# Varying a nanobody against a Bacteroidota solute-binding protein

A proline sits in a target loop between an isoleucine and a phenylalanine, forming a hydrophobic patch with charged residues nearby. The target is a solute-binding protein family 3/N-terminal domain-containing protein from Bacteroidota, possibly just one domain of it. All structures and binding effects here are computed, not measured.

Target sequence: MKFYVLLAFLVTACNFPKDPENTFENAQEHQLKIGVTENIPFTSKNEEGKEIDFLKEFARSENLETEFIYGSESDLIEKLEKREIAILAGGFDKNTIWVKKAGLSRPYDSVHVFLIPKGENKLLQHLELFIHKNKQP

Starting nanobody, 119 residues: QVQLVESGGGLVQPGGSLRLSCAASGSLSGLNAMGWYRQAPGEQRESVASMLDDGTAYYADSVKGRFTISRDNAKNTVALQMNSLKPEDTAVYYCHAILIRDGRELNYWGQGTQVTVSS

Co-folded model of the target and the binder:
């Protein structure tokens, strides 16, 4: 009794945040869903913008298909929290108000970040590696 | 401090053209983007066009194919050539610049210039 409870509790209590929704694997099997709020020159309609071009290259490097989902900032944050999108782009500053609701990538230009669902560490690792390789040619 | 001063606004008939210019005063170096916003009465300010420091340009969907943005780095100016103007283009147009410095995004705005498209 005590042994089983202690063991189960230790397993569930340690390093609990893992890729809880398997966001990266889902993108491999389906599509990388990218939320976009318009903020020229970072993001624009018709799948254009500095960040959209960057994320297309990321997806290509990972052999992922993309789907771009446009919306307001607040609506897309809600979709991100629900894991209905994997990445949110819109010229977000590393000091964004959304730090309590989203994970942040490292900045790609010292200021601007991508938002991801909290705890999706595999997606974050792949994205940050790509940022690193394309920041230091 | 950077100051942005717009010129070239005015009254024009539908189908006409205007060229907006914006000059940065003071020491201007390293601007990451320069561009244009507009605001019609009762509307939110919206982006129109922007040009990155590498010369890449992005446009709002509503103006694509009609407007052309350009920069003259030697004169620290940005311009917006507006062709095939429509009444819906009536707005105050603001010059905008982005400087990324010391891990911060700094945004600079001009005073605005009125563009009116009316018969």
């Amino acid at each position: 009794m005590k042994f089983y409870v202690l063991l189960a509790f230790l397993v569930t209590a340690c390093n609990f945040p893992k890729d809880p929704e398997n966001t990266f694997e889902n993108a491999q099997e389906h599509q990388l869903k990218i939320g976009v709020t318009e903020n020229i020159p970072f993001t624009s309609k018709n799948e254009e913008g500095k960040e959209i071009d960057f994320l297309k290259e990321f997806a290509r490097s990972e052999n992922l298909e993309t789907e771009f989902i446009y919306g307001s900032e607040s609506d897309l944050i809600e979709k991100l929290e629900k894991r209905e999108i994997a990445i949110l782009a819109g010229g977000f500053d590393k000091n964004t108000i959304w730090v309590k609701k989203a994970g942040l990538s490292r900045p790609y230009d010292s200021v601007h970040v991508f938002l991801i669902p909290k705890g999706e560490n595999k997606l974050l690792q792949h994205l940050e590696l790509f940022i690193h390789k394309n920041k230091q040619p | 401090q950077v100051q942005l001063v717009e010129s070239g606004g005015g009254l024009v008939q539908p189908g006409g053209s205007l060229r907006l210019s914006c000059a940065a005063s003071g020491s201007l170096s390293g601007l990451n983007a320069m561009g244009w916003y507009r605001q019609a009465p009762g509307e939110q300010r919206e982006s129109v066009a922007s040009m990155l420091d590498d010369g890449t340009a992005y446009y709002a969907d509503s103006v694509k194919g009609r407007f052309t943005i350009s920069r003259d780095n030697a004169k620290n100016t940005v311009a917006l050539q507006m062709n095939s103007l429509k009444p819906e283009d009536t707005a105050v147009y603001y010059c905008h610049a982005i400087l990324i410095r010391d891990g911060r995004e700094l945004n600079y705005w001009g005073q605005g210039t009125q563009v009116t498209v009316s018969s």

Numbering runs sequentially along each chain, not by an antibody scheme. The proline is target P41, which the nanobody's CDR2 covers, while CDR3 reaches target F42, K94, V111 and H112. Each step modifies the working design, the best so far.

## Step 1: R104->N

Binder R104, in CDR3, only grazes target V111. With R104->N under evaluation, the result is a far looser predicted binder than the working design, and the change is dropped. The variant has no reliable pose. Such a marginal contact does not explain so large a loss.

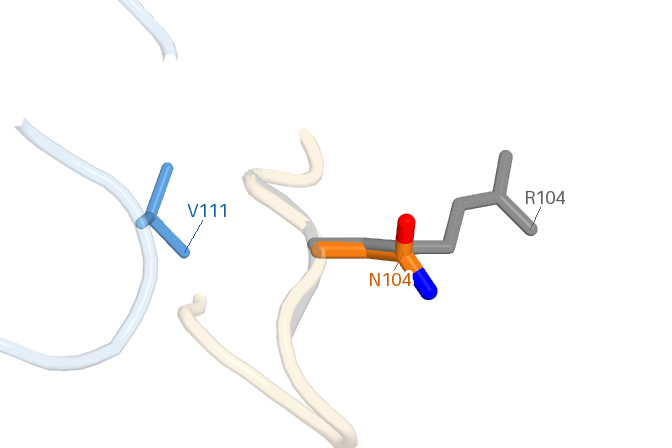
R104->N near target V111, with the old side chain gray, the new one orange and target residues blue. In every panel, a dashed line is a polar contact in that particular model; the discussion ignores those that don't recur across predictions.

## Step 2: I98->M and R104->K

In CDR3, binder I98 rests against target F42, and R104 brushes V111. The variant carrying I98->M and R104->K is predicted to be the stronger binder, and it becomes the working design. M98 keeps the F42 contact and K104 still brushes V111, while binder I100 loses its packing on target H112. Flexible methionine may fit the aromatic ring better, but neither change can be credited alone.

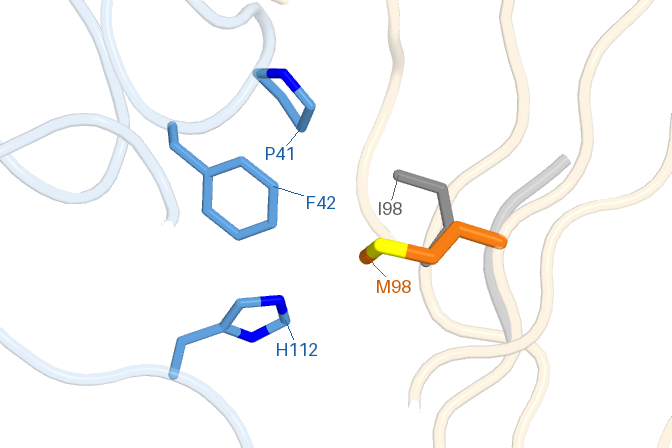
I98->M with target P41, F42 and H112.

## Step 3: Y58->V

Binder Y58, in CDR2, lies against target P41, G49 and K50, and hydrogen-bonds to target D53 and the K50 backbone. Applied to the working design, Y58->V disfavors predicted binding and is set aside. The nanobody adopts a different pose, with V58 skimming target N95, T96 and V99. Valine lacks tyrosine's reach, ring and hydroxyl, which probably help hold the original orientation.

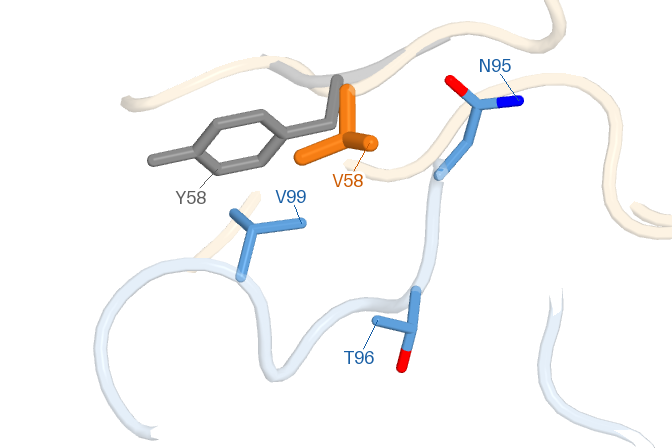
Y58->V with target N95, T96 and V99, the old binder laid onto the new pose.

## Step 4: N32->I

Binder N32, in CDR1, has no lasting contact with the target. Evaluating N32->I gives a tighter predicted binder, so the change is carried forward. I32 lightly touches target F42, D109 and H112. A nonpolar side chain may suit the edge of F42 better than an amide, though these contacts are faint evidence.

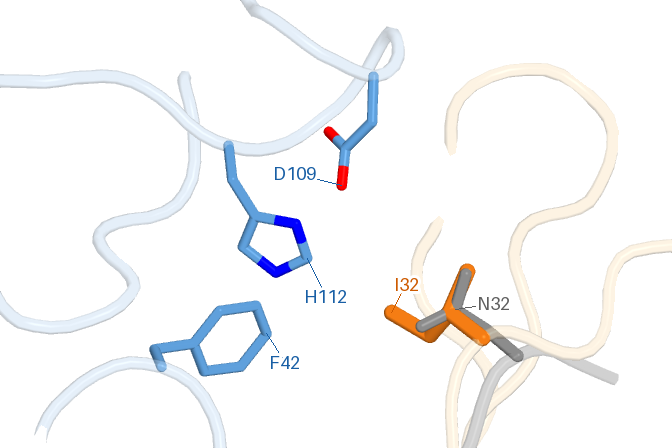
N32->I with target F42, D109 and H112.

## Step 5: S50->F

Binder S50, in CDR2, sits against target P41. Built from the working design, the S50->F variant is predicted to be neither stronger nor weaker, and serine stays. F50 spreads over target I40, P41 and S44. Binder I32 gains packing on target F42 and K50, and A33 on P41, but binder L52 and Y58 both lose P41. The ring seems to trade existing contacts for its own.

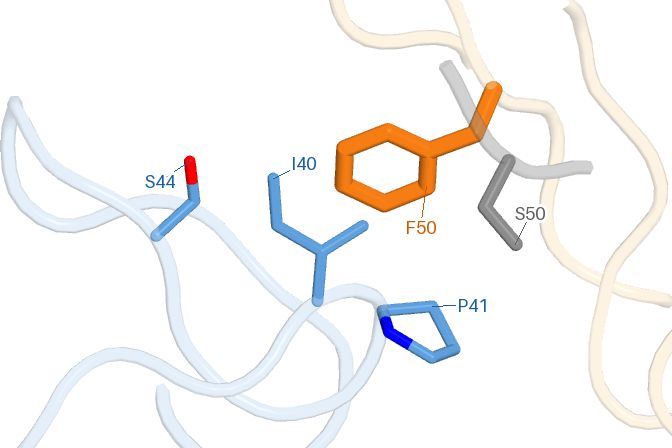
S50->F with target I40, P41 and S44.

## Step 6: I32->H and A33->W

In CDR1, binder I32 skims target F42, D109 and H112, and A33 skims P41. Together, I32->H and A33->W disfavor computed binding, and neither is kept. W33 packs against P41 and F42, while H32 only grazes D109. Binder M98 loses F42, and binder E105 comes close to the like-charged target D93. Tryptophan may crowd out methionine, although the histidine could also be responsible.

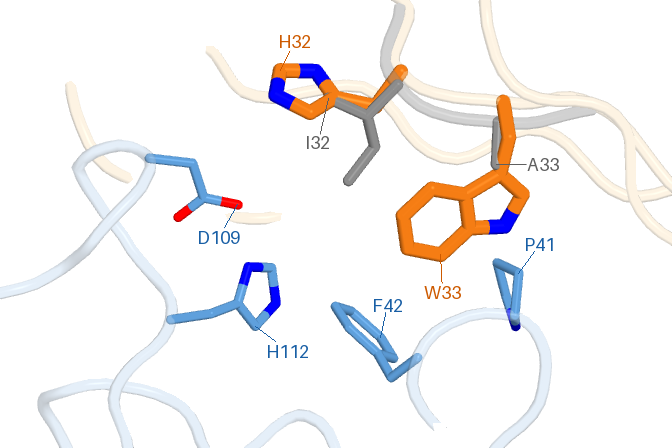
A33->W and I32->H with target P41, F42, D109 and H112.

## Step 7: K104->S

Binder K104 makes only glancing contact with target V111. With K104->S, the binder is predicted to be about as tight as the working design, which keeps its lysine. S104 grazes V111 too, and binder E105 approaches target D93. Neither length nor positive charge appears essential here, leaving the asparagine result unexplained.

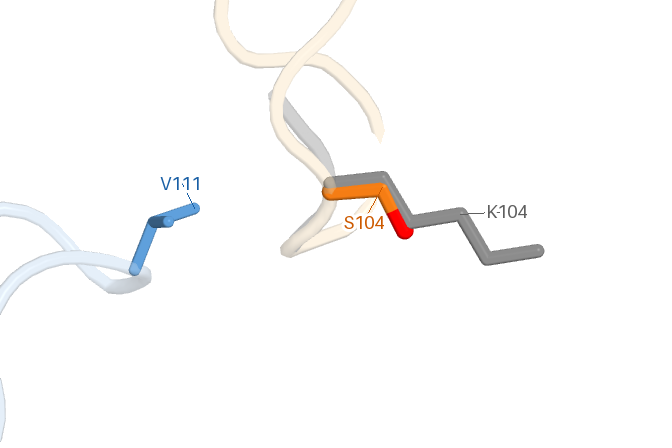
K104->S beside target V111.

## Step 8: Y58->R and I100->P

Binder Y58 contacts target P41, E48, G49 and K50, with hydrogen bonds to target D53 and the K50 backbone. Binder I100, in CDR3, lies against target D109 and V111. The variant with Y58->R and I100->P is predicted to be much the weaker binder and is discarded. No dependable pose emerges. Losing the aromatic ring could be to blame, as could proline's constraint on the CDR3 backbone.

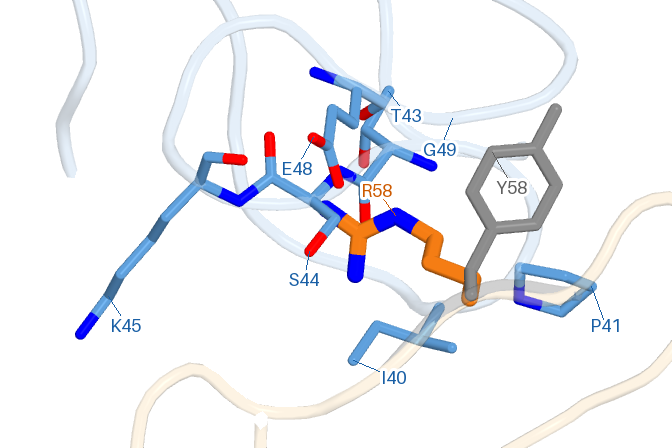
Y58->R laid onto the earlier design's pose, with target I40, P41, S44, K45, E48 and G49.

## Step 9: T56->R

Binder T56, in CDR2, makes no consistent target contact. Applied to the working design, T56->R favors predicted binding and is adopted. R56 forms a salt bridge with target D53, a helix residue, and binder I32 settles against target F42. The long, positive side chain probably helps by reaching a carboxylate that threonine cannot.

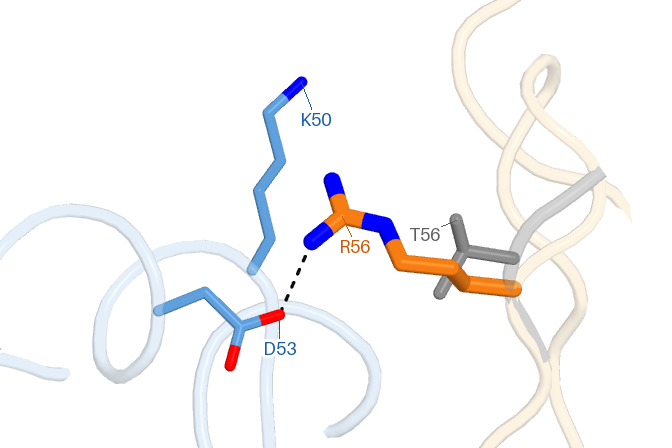
T56->R with target K50 and D53.

## Step 10: L52->R and Y58->K

In CDR2, binder L52 lies against target P41 and K50. Binder Y58 covers target P41, E48 and G49, now without its earlier hydrogen bonds. Evaluated together, L52->R and Y58->K give a far looser predicted binder, and both are dropped. The modelled complex has no trustworthy pose. The pair replaces nonpolar cover on P41 with positive charge near target K50, a plausible cause, though their separate effects are unknown.

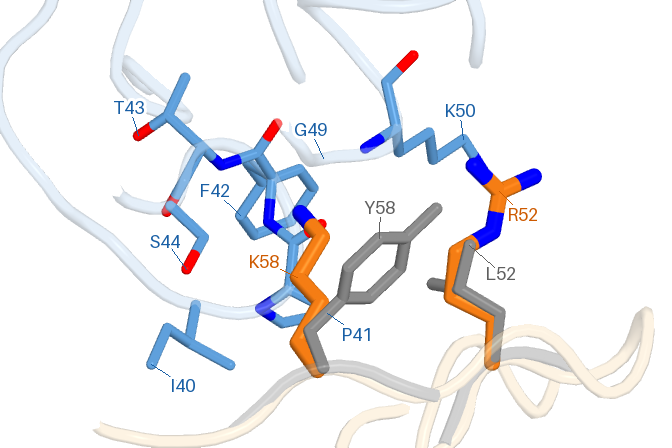
Y58->K and L52->R laid onto the earlier design's pose, with target I40, P41, F42, G49 and K50.

## Step 11: G103->Y

Binder G103, in CDR3, hydrogen-bonds through its backbone to target K94. The G103->Y variant is computed to be about as strong as the working design, so glycine remains. Y103 preserves that bond and adds packing against target S110. A backbone bond can survive a side-chain swap, and the ring apparently gains little from a small polar neighbor.

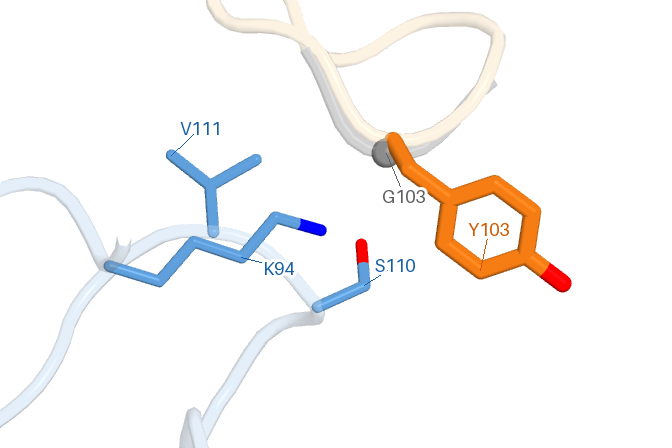
G103->Y with target K94, S110 and V111.

## Step 12: Y58->W

Binder Y58 rests on target P41, E48 and G49. Introducing Y58->W disfavors binding in the prediction, and tyrosine is retained. W58 packs against target I40, S44 and E48, hydrogen-bonding to the last two. Binder A33 and M98 gain P41, and the binder's own D53 forms a salt bridge with target K50. However, binder S50 loses P41, D61 loses its packing on target K45, and G103 loses its bond to K94. The larger ring seems to shift the interface at a net cost.

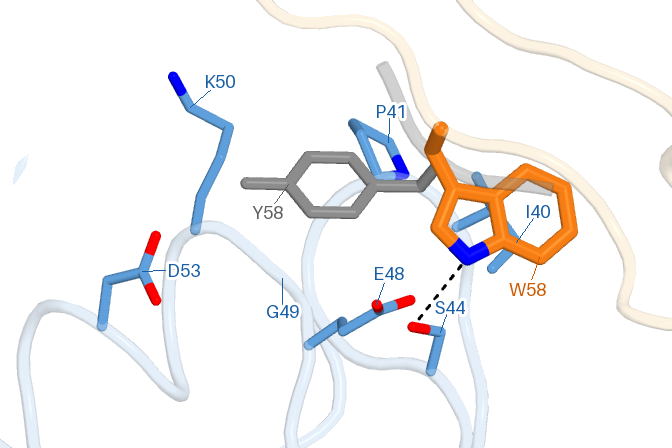
Y58->W with target I40, P41, S44, E48, G49, K50 and D53.

## Step 13: I100->R

Binder I100 packs against target D109 and V111. When I100->R is evaluated, the binder is predicted to be far looser than the working design, and the change is rejected. R100 still contacts V111 and hydrogen-bonds to the D109 backbone, but forms no salt bridge. Confining a charge where a compact hydrophobic group sat may cost more than that bond returns.

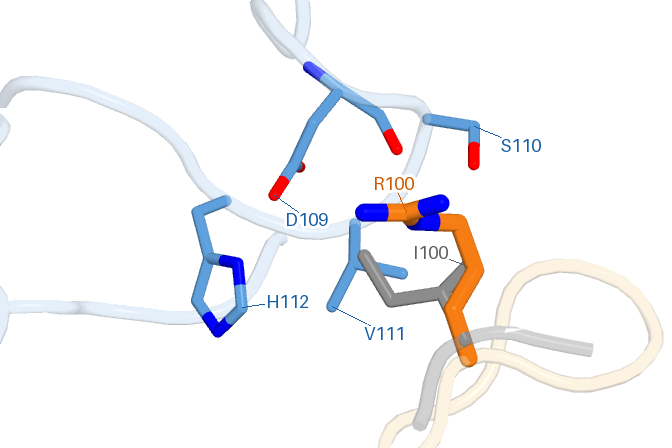
I100->R with target D109, S110, V111 and H112.

## Step 14: R56->K

Binder R56 pairs with target D53. Toward the target, the R56->K variant is predicted to be neither stronger nor weaker, and arginine stays. K56 makes the same salt bridge, suggesting that reach and positive charge matter more than the particular headgroup.

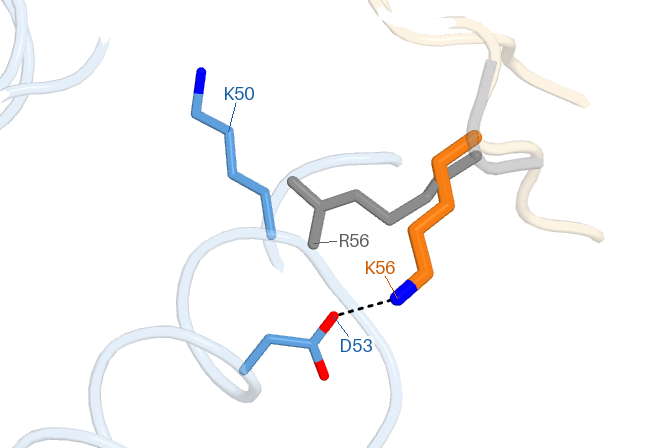
R56->K with target K50 and D53.

## Step 15: L52->E and K104->I

Binder L52 contacts target P41 and K50, while K104 brushes V111. Applied together, L52->E and K104->I strongly disfavor predicted binding and are not kept. E52 retains P41 but loses target K50, despite their opposite charges, and I104 still only brushes V111. Binder I32 loses F42, S50 loses P41, and D61 loses K45. A carboxylate may sit poorly on the hydrophobic patch, but position 104 has been unpredictable and could contribute.

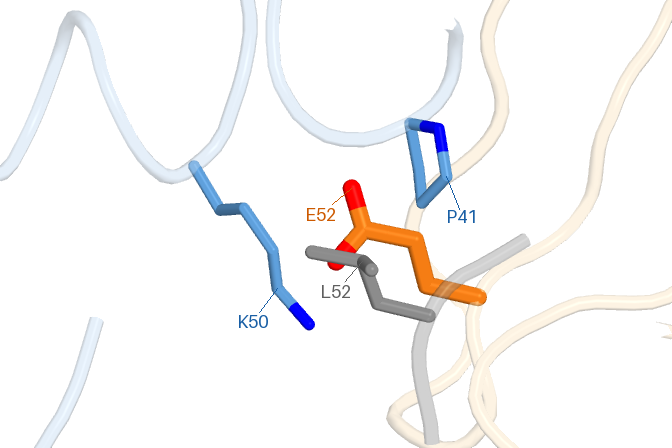
L52->E with target P41 and K50.

## What the target wants

The best design overall comes from step 9 and carries N32->I, T56->R, I98->M and R104->K. It is predicted to bind far better than the start, with a confidently modelled interface.

Final sequence: QVQLVESGGGLVQPGGSLRLSCAASGSLSGLIAMGWYRQAPGEQRESVASMLDDGRAYYADSVKGRFTISRDNAKNTVALQMNSLKPEDTAVYYCHAMLIRDGKELNYWGQGTQVTVSS

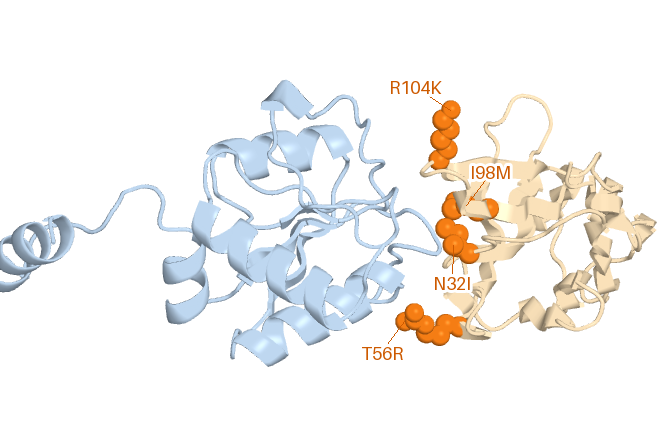
The final complex, with the target pale blue, the binder pale orange and side chains that differ from the start as orange spheres.

The predictions favor nonpolar cover over target P41 and F42. Binder L52 and Y58 lie on the proline beside a small S50, while I32 and M98 meet the phenylalanine. Tyrosine is preferred at 58 over both valine and tryptophan, and isoleucine at 100 suits target V111.

Around this core, the models favor arginine or lysine at binder 56, facing target D53. The final interface also has a salt bridge from binder K64 to target E48, and hydrogen bonds from the G103 backbone to target K94 and from binder E105 to target H112. E105 remains close to target D93, a possible repulsion left untested.

The predictions argue against arginine at 100 and asparagine at 104. Charges at 52 or 58, proline at 100, and H32 with W33 also fare poorly, though only in paired changes. Extra aromatic bulk at 50 or 103 brings no predicted gain, so added contacts alone do not make a better design.